# Mutational analysis of a minibinder against an ASCH domain-containing protein

The target was an ASCH domain-containing protein.

Target sequence: MVLVKKKRLIFKKEYGSAILEGKKTSTIRLTSQLKKGDTVDIIAGKIKIGTATIEDVEVKKLKELTDEDAIMDGFKNREELIRTLKRLYRKKISDNSEVKLIKFKLIGRESENE

Starting minibinder sequence: NEAEEFLAENREIVEIMKKESKKRGITTEEEVFELALELEEKHPKKIKEIPIDPQELARVFYDEFIKQ

Predicted starting complex, target first:
């Protein structure tokens, strides 16, 4: 039995390649207990694909997200990011809602076995 | 697999989510996420050492129990 809960970032399977290639280096969450310096397992779908260090956790209002934030998160631009977040979270998010922009750096891949 | 390990670590809230999702007829990830947020607010932090991330809980639960 696991005595201590693992810290994880869990993504949809289709984001896995972008993360491994360094094209997606952040994720946006409504809530998170992750802090700068944490080490996390990166899960895409049901499979661990690597390990990352949390480089920064920035709190922003939804309306304050930028094109650069969107690109780092894997979207074409701010408009696409905001539309996607509003579709997903509907009643739980508005322009004044605070979101956590979690920036991470991959430090190991699953095939390298840690 | 990692999903099974995550669900096992959170068995109590997962069982509550199973009962509620069936009772409410939840079929979308958005509905699962709303349920996860509701349940997190009702769980006192003193019962759990590490708070559960509702987004990750909803993602894994939806994939394991609702999507299929």
């Amino acid at each position: 039995m696991v005595l201590v809960k693992k810290k994880r970032l869990i993504f949809k399977k289709e984001y896995g390649s972008a993360i491994l290639e360094g094209k997606k280096t952040s994720t946006i969450r409504l809530t998170s207990q992750l802090k700068k310096g944490d080490t996390v397992d990166i899960i895409a779908g049901k499979i661990k694909i690597g390990t990352a260090t949390i480089e920064d956790v920035e709190v922003k209002k939804l309306k304050e997200l930028t094109d650069e934030d969107a690109i780092m998160d894997g979207f074409k631009n701010r408009e696409e990011l905001i539309r996607t977040l509003k579709r997903l979270y509907r009643k739980k998010i508005s322009d004044n809602s605070e979101v956590k922009l979690i920036k991470f750096k991959l430090i190991g891949r699953e095939s390298e076995n840690e | 697999n990692e999903a099974e390990e995550f669900l096992a670590e959170n068995r109590e809230i997962v069982e509550i989510m199973k009962k509620e999702s069936k009772k409410r007829g939840i079929t979308t990830e958005e509905e699962v996420f709303e349920l996860a947020l509701e349940l997190e607010e009702k769980h006192p932090k003193k019962i759990k050492e590490i708070p559960i991330d509702p987004q990750e809980l909803a993602r894994v639960f939806y994939d394991e129990f609702i999507k299929q």

All structures and binding outcomes described here were computed, and none was measured experimentally.

## 1. Ile50 to Asn, Glu56 to Asp

For predicted binding, mutating binder Ile50 to Asn and Glu56 to Asp was highly beneficial. The starting design could not be placed reliably on the target. In the mutant, Asp56 in helix 4 lay against target Ile10, hydrogen-bonded to its backbone and formed a salt bridge with target Arg29. Asn50 in helix 3 made no persistent contact, although the mutations were not tested separately. This mutant became the template, the design on which further mutations were made.

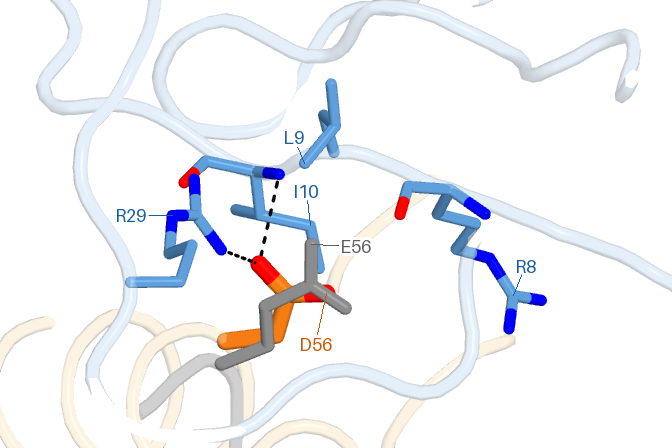
Glu56 to Asp, with the old side chain in gray, the new one in orange and target Arg8, Leu9, Ile10 and Arg29 in blue. Here and below, any dashes link polar atoms that lie close in one sampled model; the description keeps to bonds found in a majority of the models.

## 2. Glu2 to Asp, Glu9 to Asp, Leu37 to Glu, Gln55 to Glu

Changing Glu2 to Asp, Glu9 to Asp, Leu37 to Glu and Gln55 to Glu seemed to hurt predicted binding. In helix 1, Asp2 stayed against target Ile43, Ile47 and Lys48 but stopped packing with Lys46, while Asp9 preserved the salt bridge to target Arg8. Glu55 gained a salt bridge with target Arg29 but lost hydrogen bonds to the Ile28 and Leu30 backbone. Glu37 put a charge against target Leu30 and Tyr89, a plausible but unisolated cost. The template was kept.

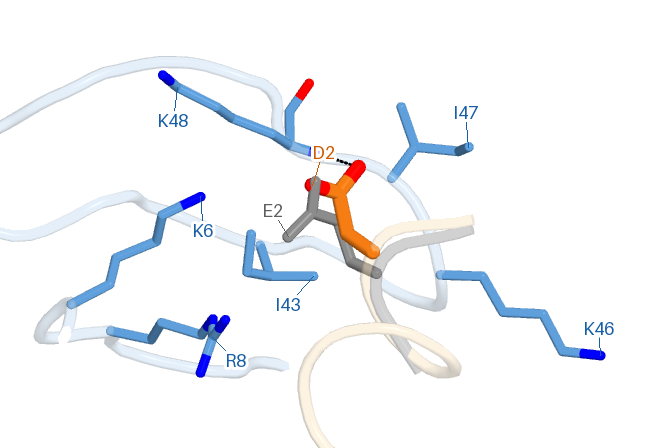
Glu2 to Asp, shown with target Ile43, Lys46, Ile47 and Lys48.

## 3. Asn1 to Glu, Glu34 to Asp, Arg59 to Asp, Val60 to Leu

The mutant combining Asn1 to Glu, Glu34 to Asp, Arg59 to Asp and Val60 to Leu was predicted to bind far worse and was discarded. In the template, Asn1 touched target Lys46, Glu34 paired with target Arg90, and Arg59 and Val60 both rested on target Ile10. The mutant gave no reliable complex, so the loss could not be traced to any of these contacts.

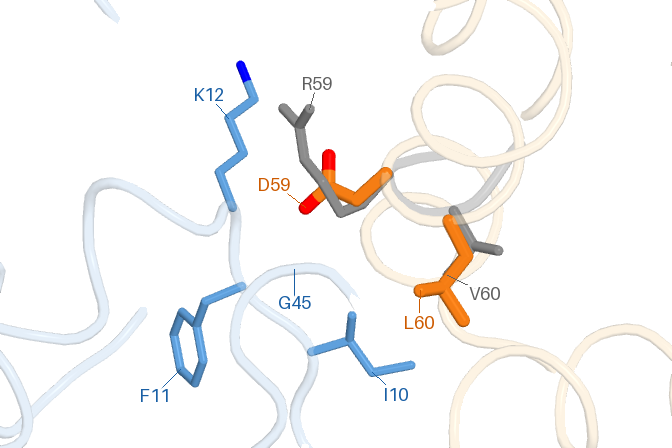
Arg59 to Asp and Val60 to Leu, shown with target Ile10, Phe11, Lys12 and Gly45.

## 4. Pro54 to Lys

For Pro54 to Lys, binding was expected to fall. Pro54, at the start of helix 4, only grazed target Thr31, whereas Lys54 packed against it and formed a backbone hydrogen bond. However, binder Leu37 lost contact with target Leu30 and Tyr89, and binder Glu29 with target Leu88. The rigid proline may have helped position the helices for that packing, and it was retained.

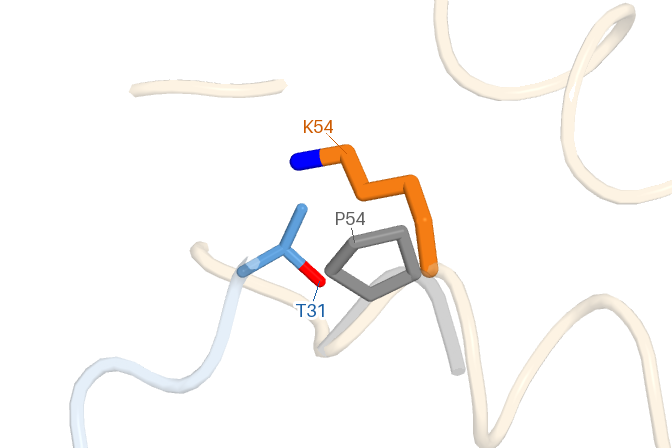
Pro54 to Lys, shown with target Thr31.

## 5. Leu7 to Met, Phe33 to Met, Glu40 to Ala, Arg59 to Tyr

Relative to the template, the mutant with Leu7 to Met, Phe33 to Met, Glu40 to Ala and Arg59 to Tyr was predicted to bind about the same. Position 7 had no lasting target contact in either form. Met33 preserved packing against target Leu88 and Tyr89, and Tyr59 against target Ile10, Phe11 and Lys12. Ala40 gave up a hydrogen bond to target Thr31, while Tyr59 removed a positive charge near target Lys12, so opposing effects may have cancelled. The template was unchanged.

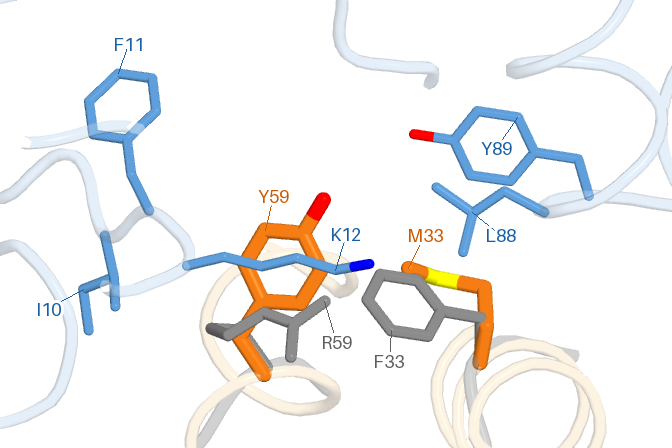
Arg59 to Tyr and Phe33 to Met, shown with target Ile10, Phe11, Lys12, Leu88 and Tyr89.

## 6. Phe6 to Tyr, Asp56 to Val

With Phe6 to Tyr and Asp56 to Val, modelled binding was far worse. No dependable complex emerged, and neither mutation was kept. Phe6 had packed against target Arg8 and Ile10, a role tyrosine could plausibly fill. Valine, by contrast, has no polar side chain to replace the bonds from Asp56 to the target's Ile10 backbone and Arg29, making it the likelier cause.

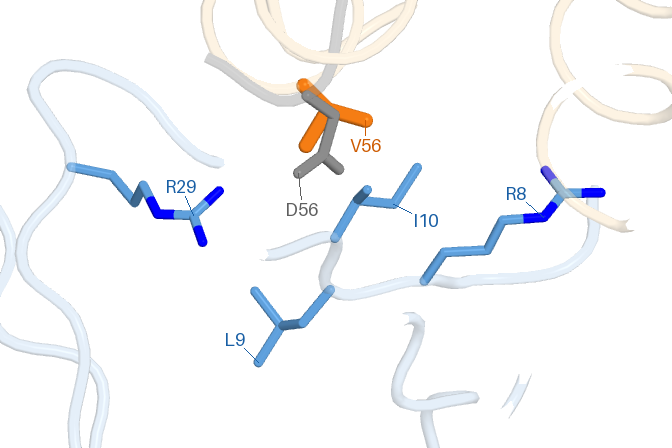
Asp56 to Val, shown with target Arg8, Leu9, Ile10 and Arg29.

## 7. Arg59 to Ile

For predicted binding, Arg59 to Ile was beneficial. Isoleucine covered target Ile10, Phe11 and Lys12 as arginine had, without placing a positive charge beside that lysine, and binder Pro51 gained contact with target Gln33. Relief of repulsion probably contributed, but shape and hydrophobicity may also have mattered, since the combinations containing Asp59 or Tyr59 had brought no gain. This mutant became the template.

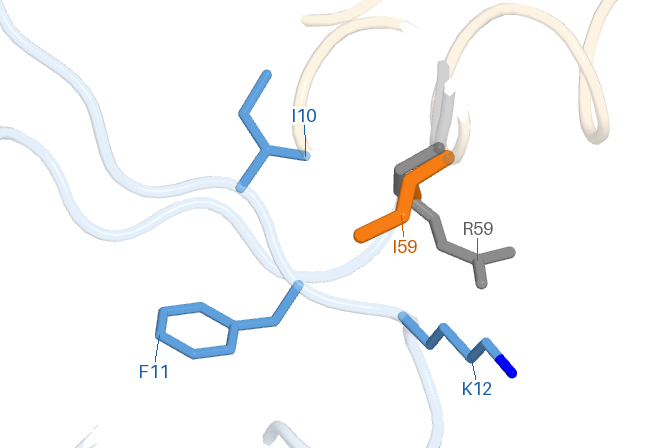
Arg59 to Ile, shown with target Ile10, Phe11 and Lys12.

## 8. Phe33 to Met

The Phe33 to Met mutation seemed to do little to computed binding. Both side chains reached from helix 2 to target Leu88 and Tyr89, suggesting that this hydrophobic patch did not require an aromatic partner. Binder Gln55 gained a hydrogen bond to target Arg29 without evident benefit. The template kept Phe33.

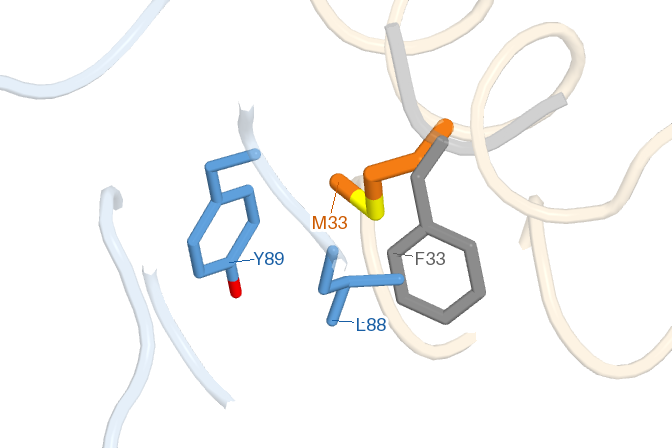
Phe33 to Met, shown with target Leu88 and Tyr89.

## 9. Phe6 to Tyr, Phe33 to Met

The mutant carrying Phe6 to Tyr and Phe33 to Met was predicted to bind about as well as the template, which it did not replace. Tyr6 maintained the packing against target Arg8 and Ile10, and Met33 that against target Leu88 and Tyr89. This tolerance of Tyr6 strengthened the inference that Val56 had caused the loss in mutant 6.

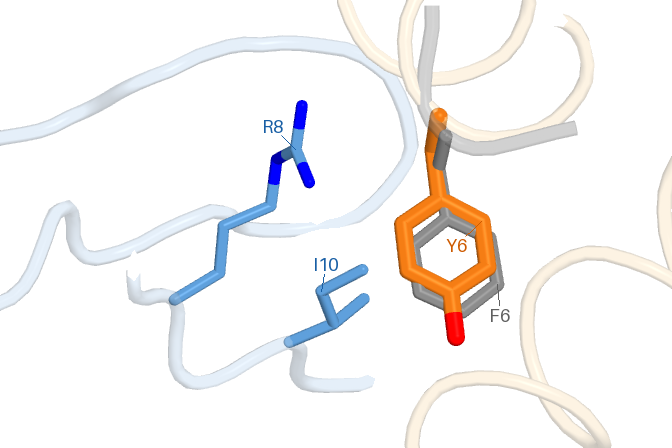
Phe6 to Tyr, shown with target Arg8 and Ile10.

## 10. Asn10 to Trp, Asp56 to Asn

For binder Asn10 to Trp with Asp56 to Asn, binding was expected to fall. Trp10 replaced a hydrogen bond to target Lys5 with packing, and binder Asn50 and Pro51 also lost their hydrogen bonds to that lysine. Asn56 bonded to the target backbone at Arg8 and Ile10 but, being neutral, reduced the Arg29 salt bridge to a hydrogen bond. Either mutation could have been responsible, and both were dropped.

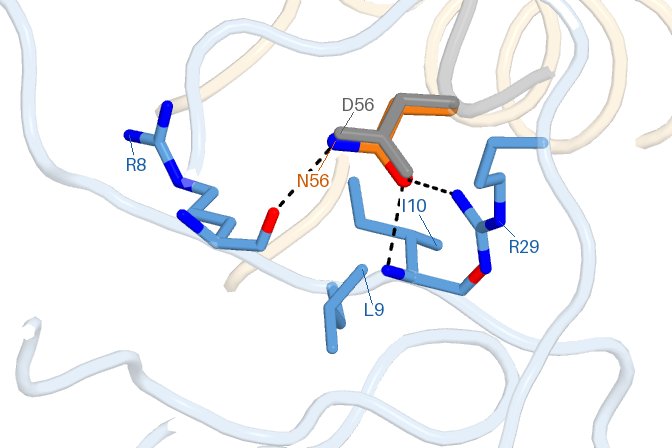
Asp56 to Asn, shown with target Arg8, Leu9, Ile10 and Arg29.

## 11. Gln55 to Asp, Asp56 to Trp

Relative to the template, Gln55 to Asp with Asp56 to Trp gave far worse predicted binding. The mutant had no credible placement on the target and was set aside. Gln55 had hydrogen-bonded to target Tyr89 and the Ile28 backbone, which a shorter aspartate might not reach. Tryptophan at position 56 added bulk and removed the charge that had paired with target Arg29.

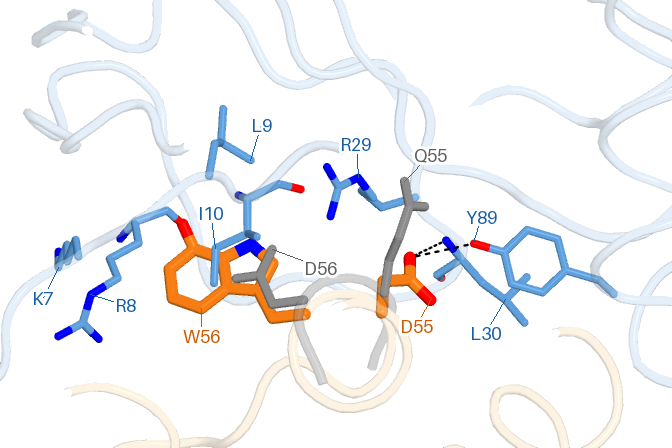
Asp56 to Trp and Gln55 to Asp, shown with target residues including Ile10, Arg29, Leu30 and Tyr89.

## 12. Glu34 to Arg

With Glu34 to Arg, modelled binding was worse. Glu34 in helix 2 had formed a salt bridge with target Arg90. Arg34 found a hydrogen bond to the backbone of target Arg87 but set a like charge beside Arg90, probably turning attraction into repulsion. Binder Asn1 and Glu2 also lost contacts with target Lys46. Glu34 was retained.

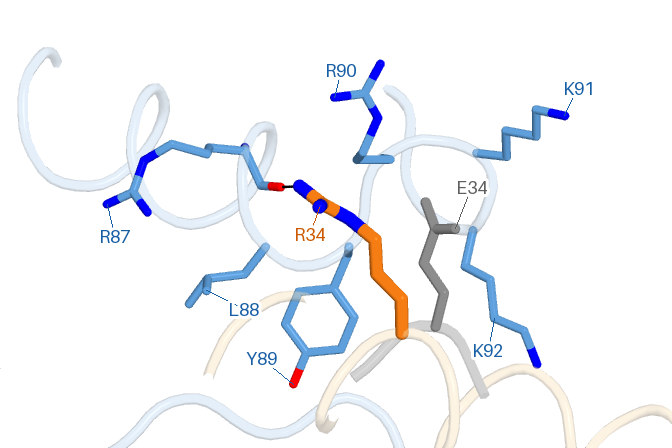
Glu34 to Arg, shown with target Arg87 through Lys92.

## 13. Phe6 to Tyr, Glu30 to Phe

Changing Phe6 to Tyr and Glu30 to Phe seemed to hurt predicted binding. Tyr6 again preserved its contacts, and its earlier tolerance pointed to position 30. Glu30 had lain against target Arg87 and Arg90, whereas Phe30 touched only the latter, and the salt bridge from binder Glu34 to that arginine disappeared. An acidic residue appeared better suited to this basic stretch, and the template was kept.

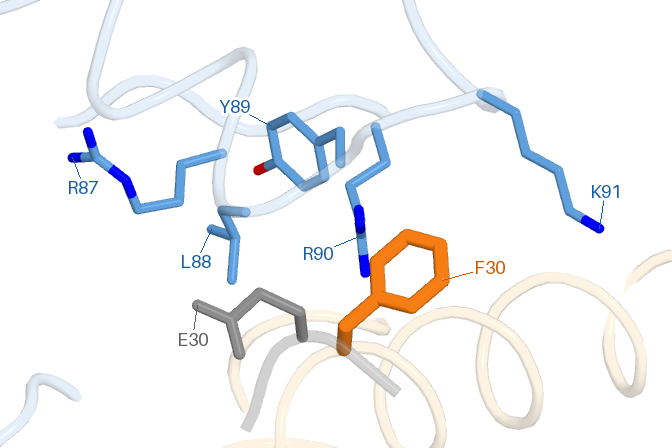
Glu30 to Phe, shown with target Arg87 through Lys91.

## 14. Phe33 to Met, Ile47 to Phe, Pro51 to Gly, Gln55 to Glu

For predicted binding, the combination of Phe33 to Met, Ile47 to Phe, Pro51 to Gly and Gln55 to Glu was beneficial. Met33 stayed on target Leu88 and Tyr89. Phe47 made a backbone hydrogen bond to target Gln33 where isoleucine had made no stable contact, while Gly51 lost one to target Lys5. Glu55 kept the hydrogen bond to target Tyr89, added packing against it, and bonded to the target backbone at Leu30 instead of Ile28.

No single mutation could be credited, as Met33 had been neutral alone and Glu55 had also appeared in the unfavorable mutant 2. All four entered the template.

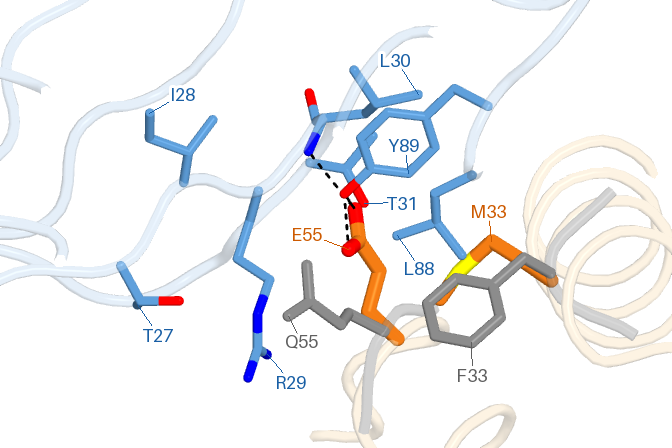
Gln55 to Glu and Phe33 to Met, shown with target Thr27 through Thr31, Leu88 and Tyr89.

## 15. Met33 to Phe, Asp56 to Glu

The mutant with Met33 to Phe and Asp56 to Glu was predicted to bind far worse and was not carried forward. Position 33 lost contact with target Tyr89, and binder Glu30 with target Leu88, yet Glu56 made the same contacts as aspartate. These differences did not explain so large a drop. Because phenylalanine and methionine had previously been interchangeable, and the starting design also carried Glu56, the longer acid was the more likely cause.

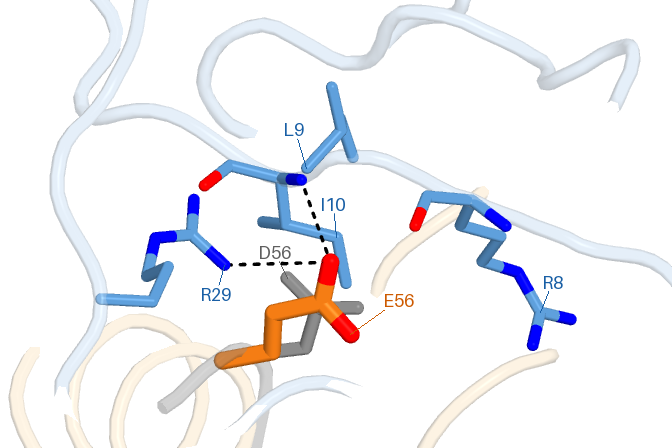
Asp56 to Glu, shown with target Arg8, Leu9, Ile10 and Arg29.

## 16. Met33 to Tyr, Leu37 to Phe, Asp56 to Gln, Asp63 to Tyr

For Met33 to Tyr, Leu37 to Phe, Asp56 to Gln and Asp63 to Tyr together, binding was expected to fall. Tyr33 remained on target Leu88 and Tyr89, Phe37 exchanged target Leu30 for Thr31, and Tyr63 reached target Lys12. Gln56 bonded to the target backbone at Arg8 and Ile10 but lacked the Arg29 salt bridge. That loss fitted the result with Asn56, although it was not isolated here either. The template was kept.

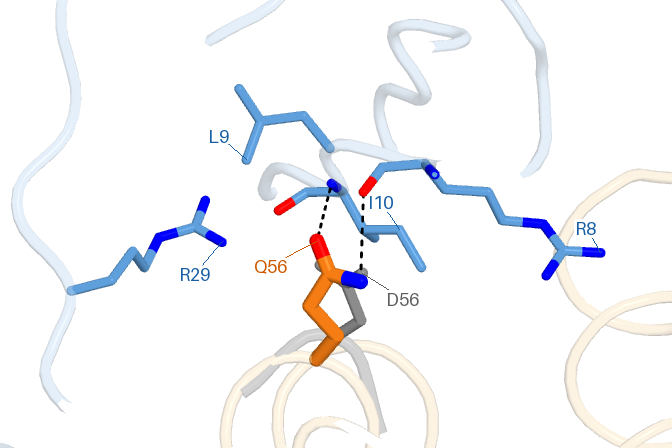
Asp56 to Gln, shown with target Arg8, Leu9, Ile10 and Arg29.

## Final design and target preferences

Mutant 14 was the best design overall and was predicted to bind far better than the start. It carried Phe33 to Met, Ile47 to Phe, Ile50 to Asn, Pro51 to Gly, Gln55 to Glu, Glu56 to Asp and Arg59 to Ile.

Final sequence: NEAEEFLAENREIVEIMKKESKKRGITTEEEVMELALELEEKHPKKFKENGIDPEDLAIVFYDEFIKQ

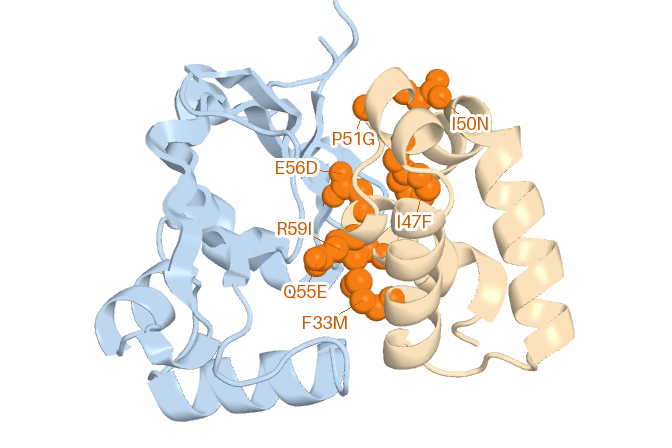
The final complex, with the target in pale blue, the binder in pale orange and side chains that differ from the start as orange spheres.

The predictions favored hydrophobic contacts surrounded by acidic side chains. In helix 4, the clearest preference was for aspartate at position 56, engaging the target's Ile10 backbone and Arg29. Every mutant that replaced it fared worse, although each also carried other mutations. Nearby, aliphatic Ile59 and Val60 covered target Ile10, joined by an aromatic residue at binder position 6, while glutamine or glutamate at position 55 hydrogen-bonded to target Tyr89.

In helix 2, the favored designs placed methionine or phenylalanine at position 33 and leucine at 37 over target Leu30, Leu88 and Tyr89. Binder Glu30, Glu34 and Glu41 faced the target's basic Arg90 to Lys92 loop, and in helix 1, Glu2, Glu5 and Glu9 paired with target Lys6 or Arg8. The predictions argued against arginine at binder positions 34 and 59, lysine in place of Pro54, probably phenylalanine at 30, and lengthening or neutralizing Asp56.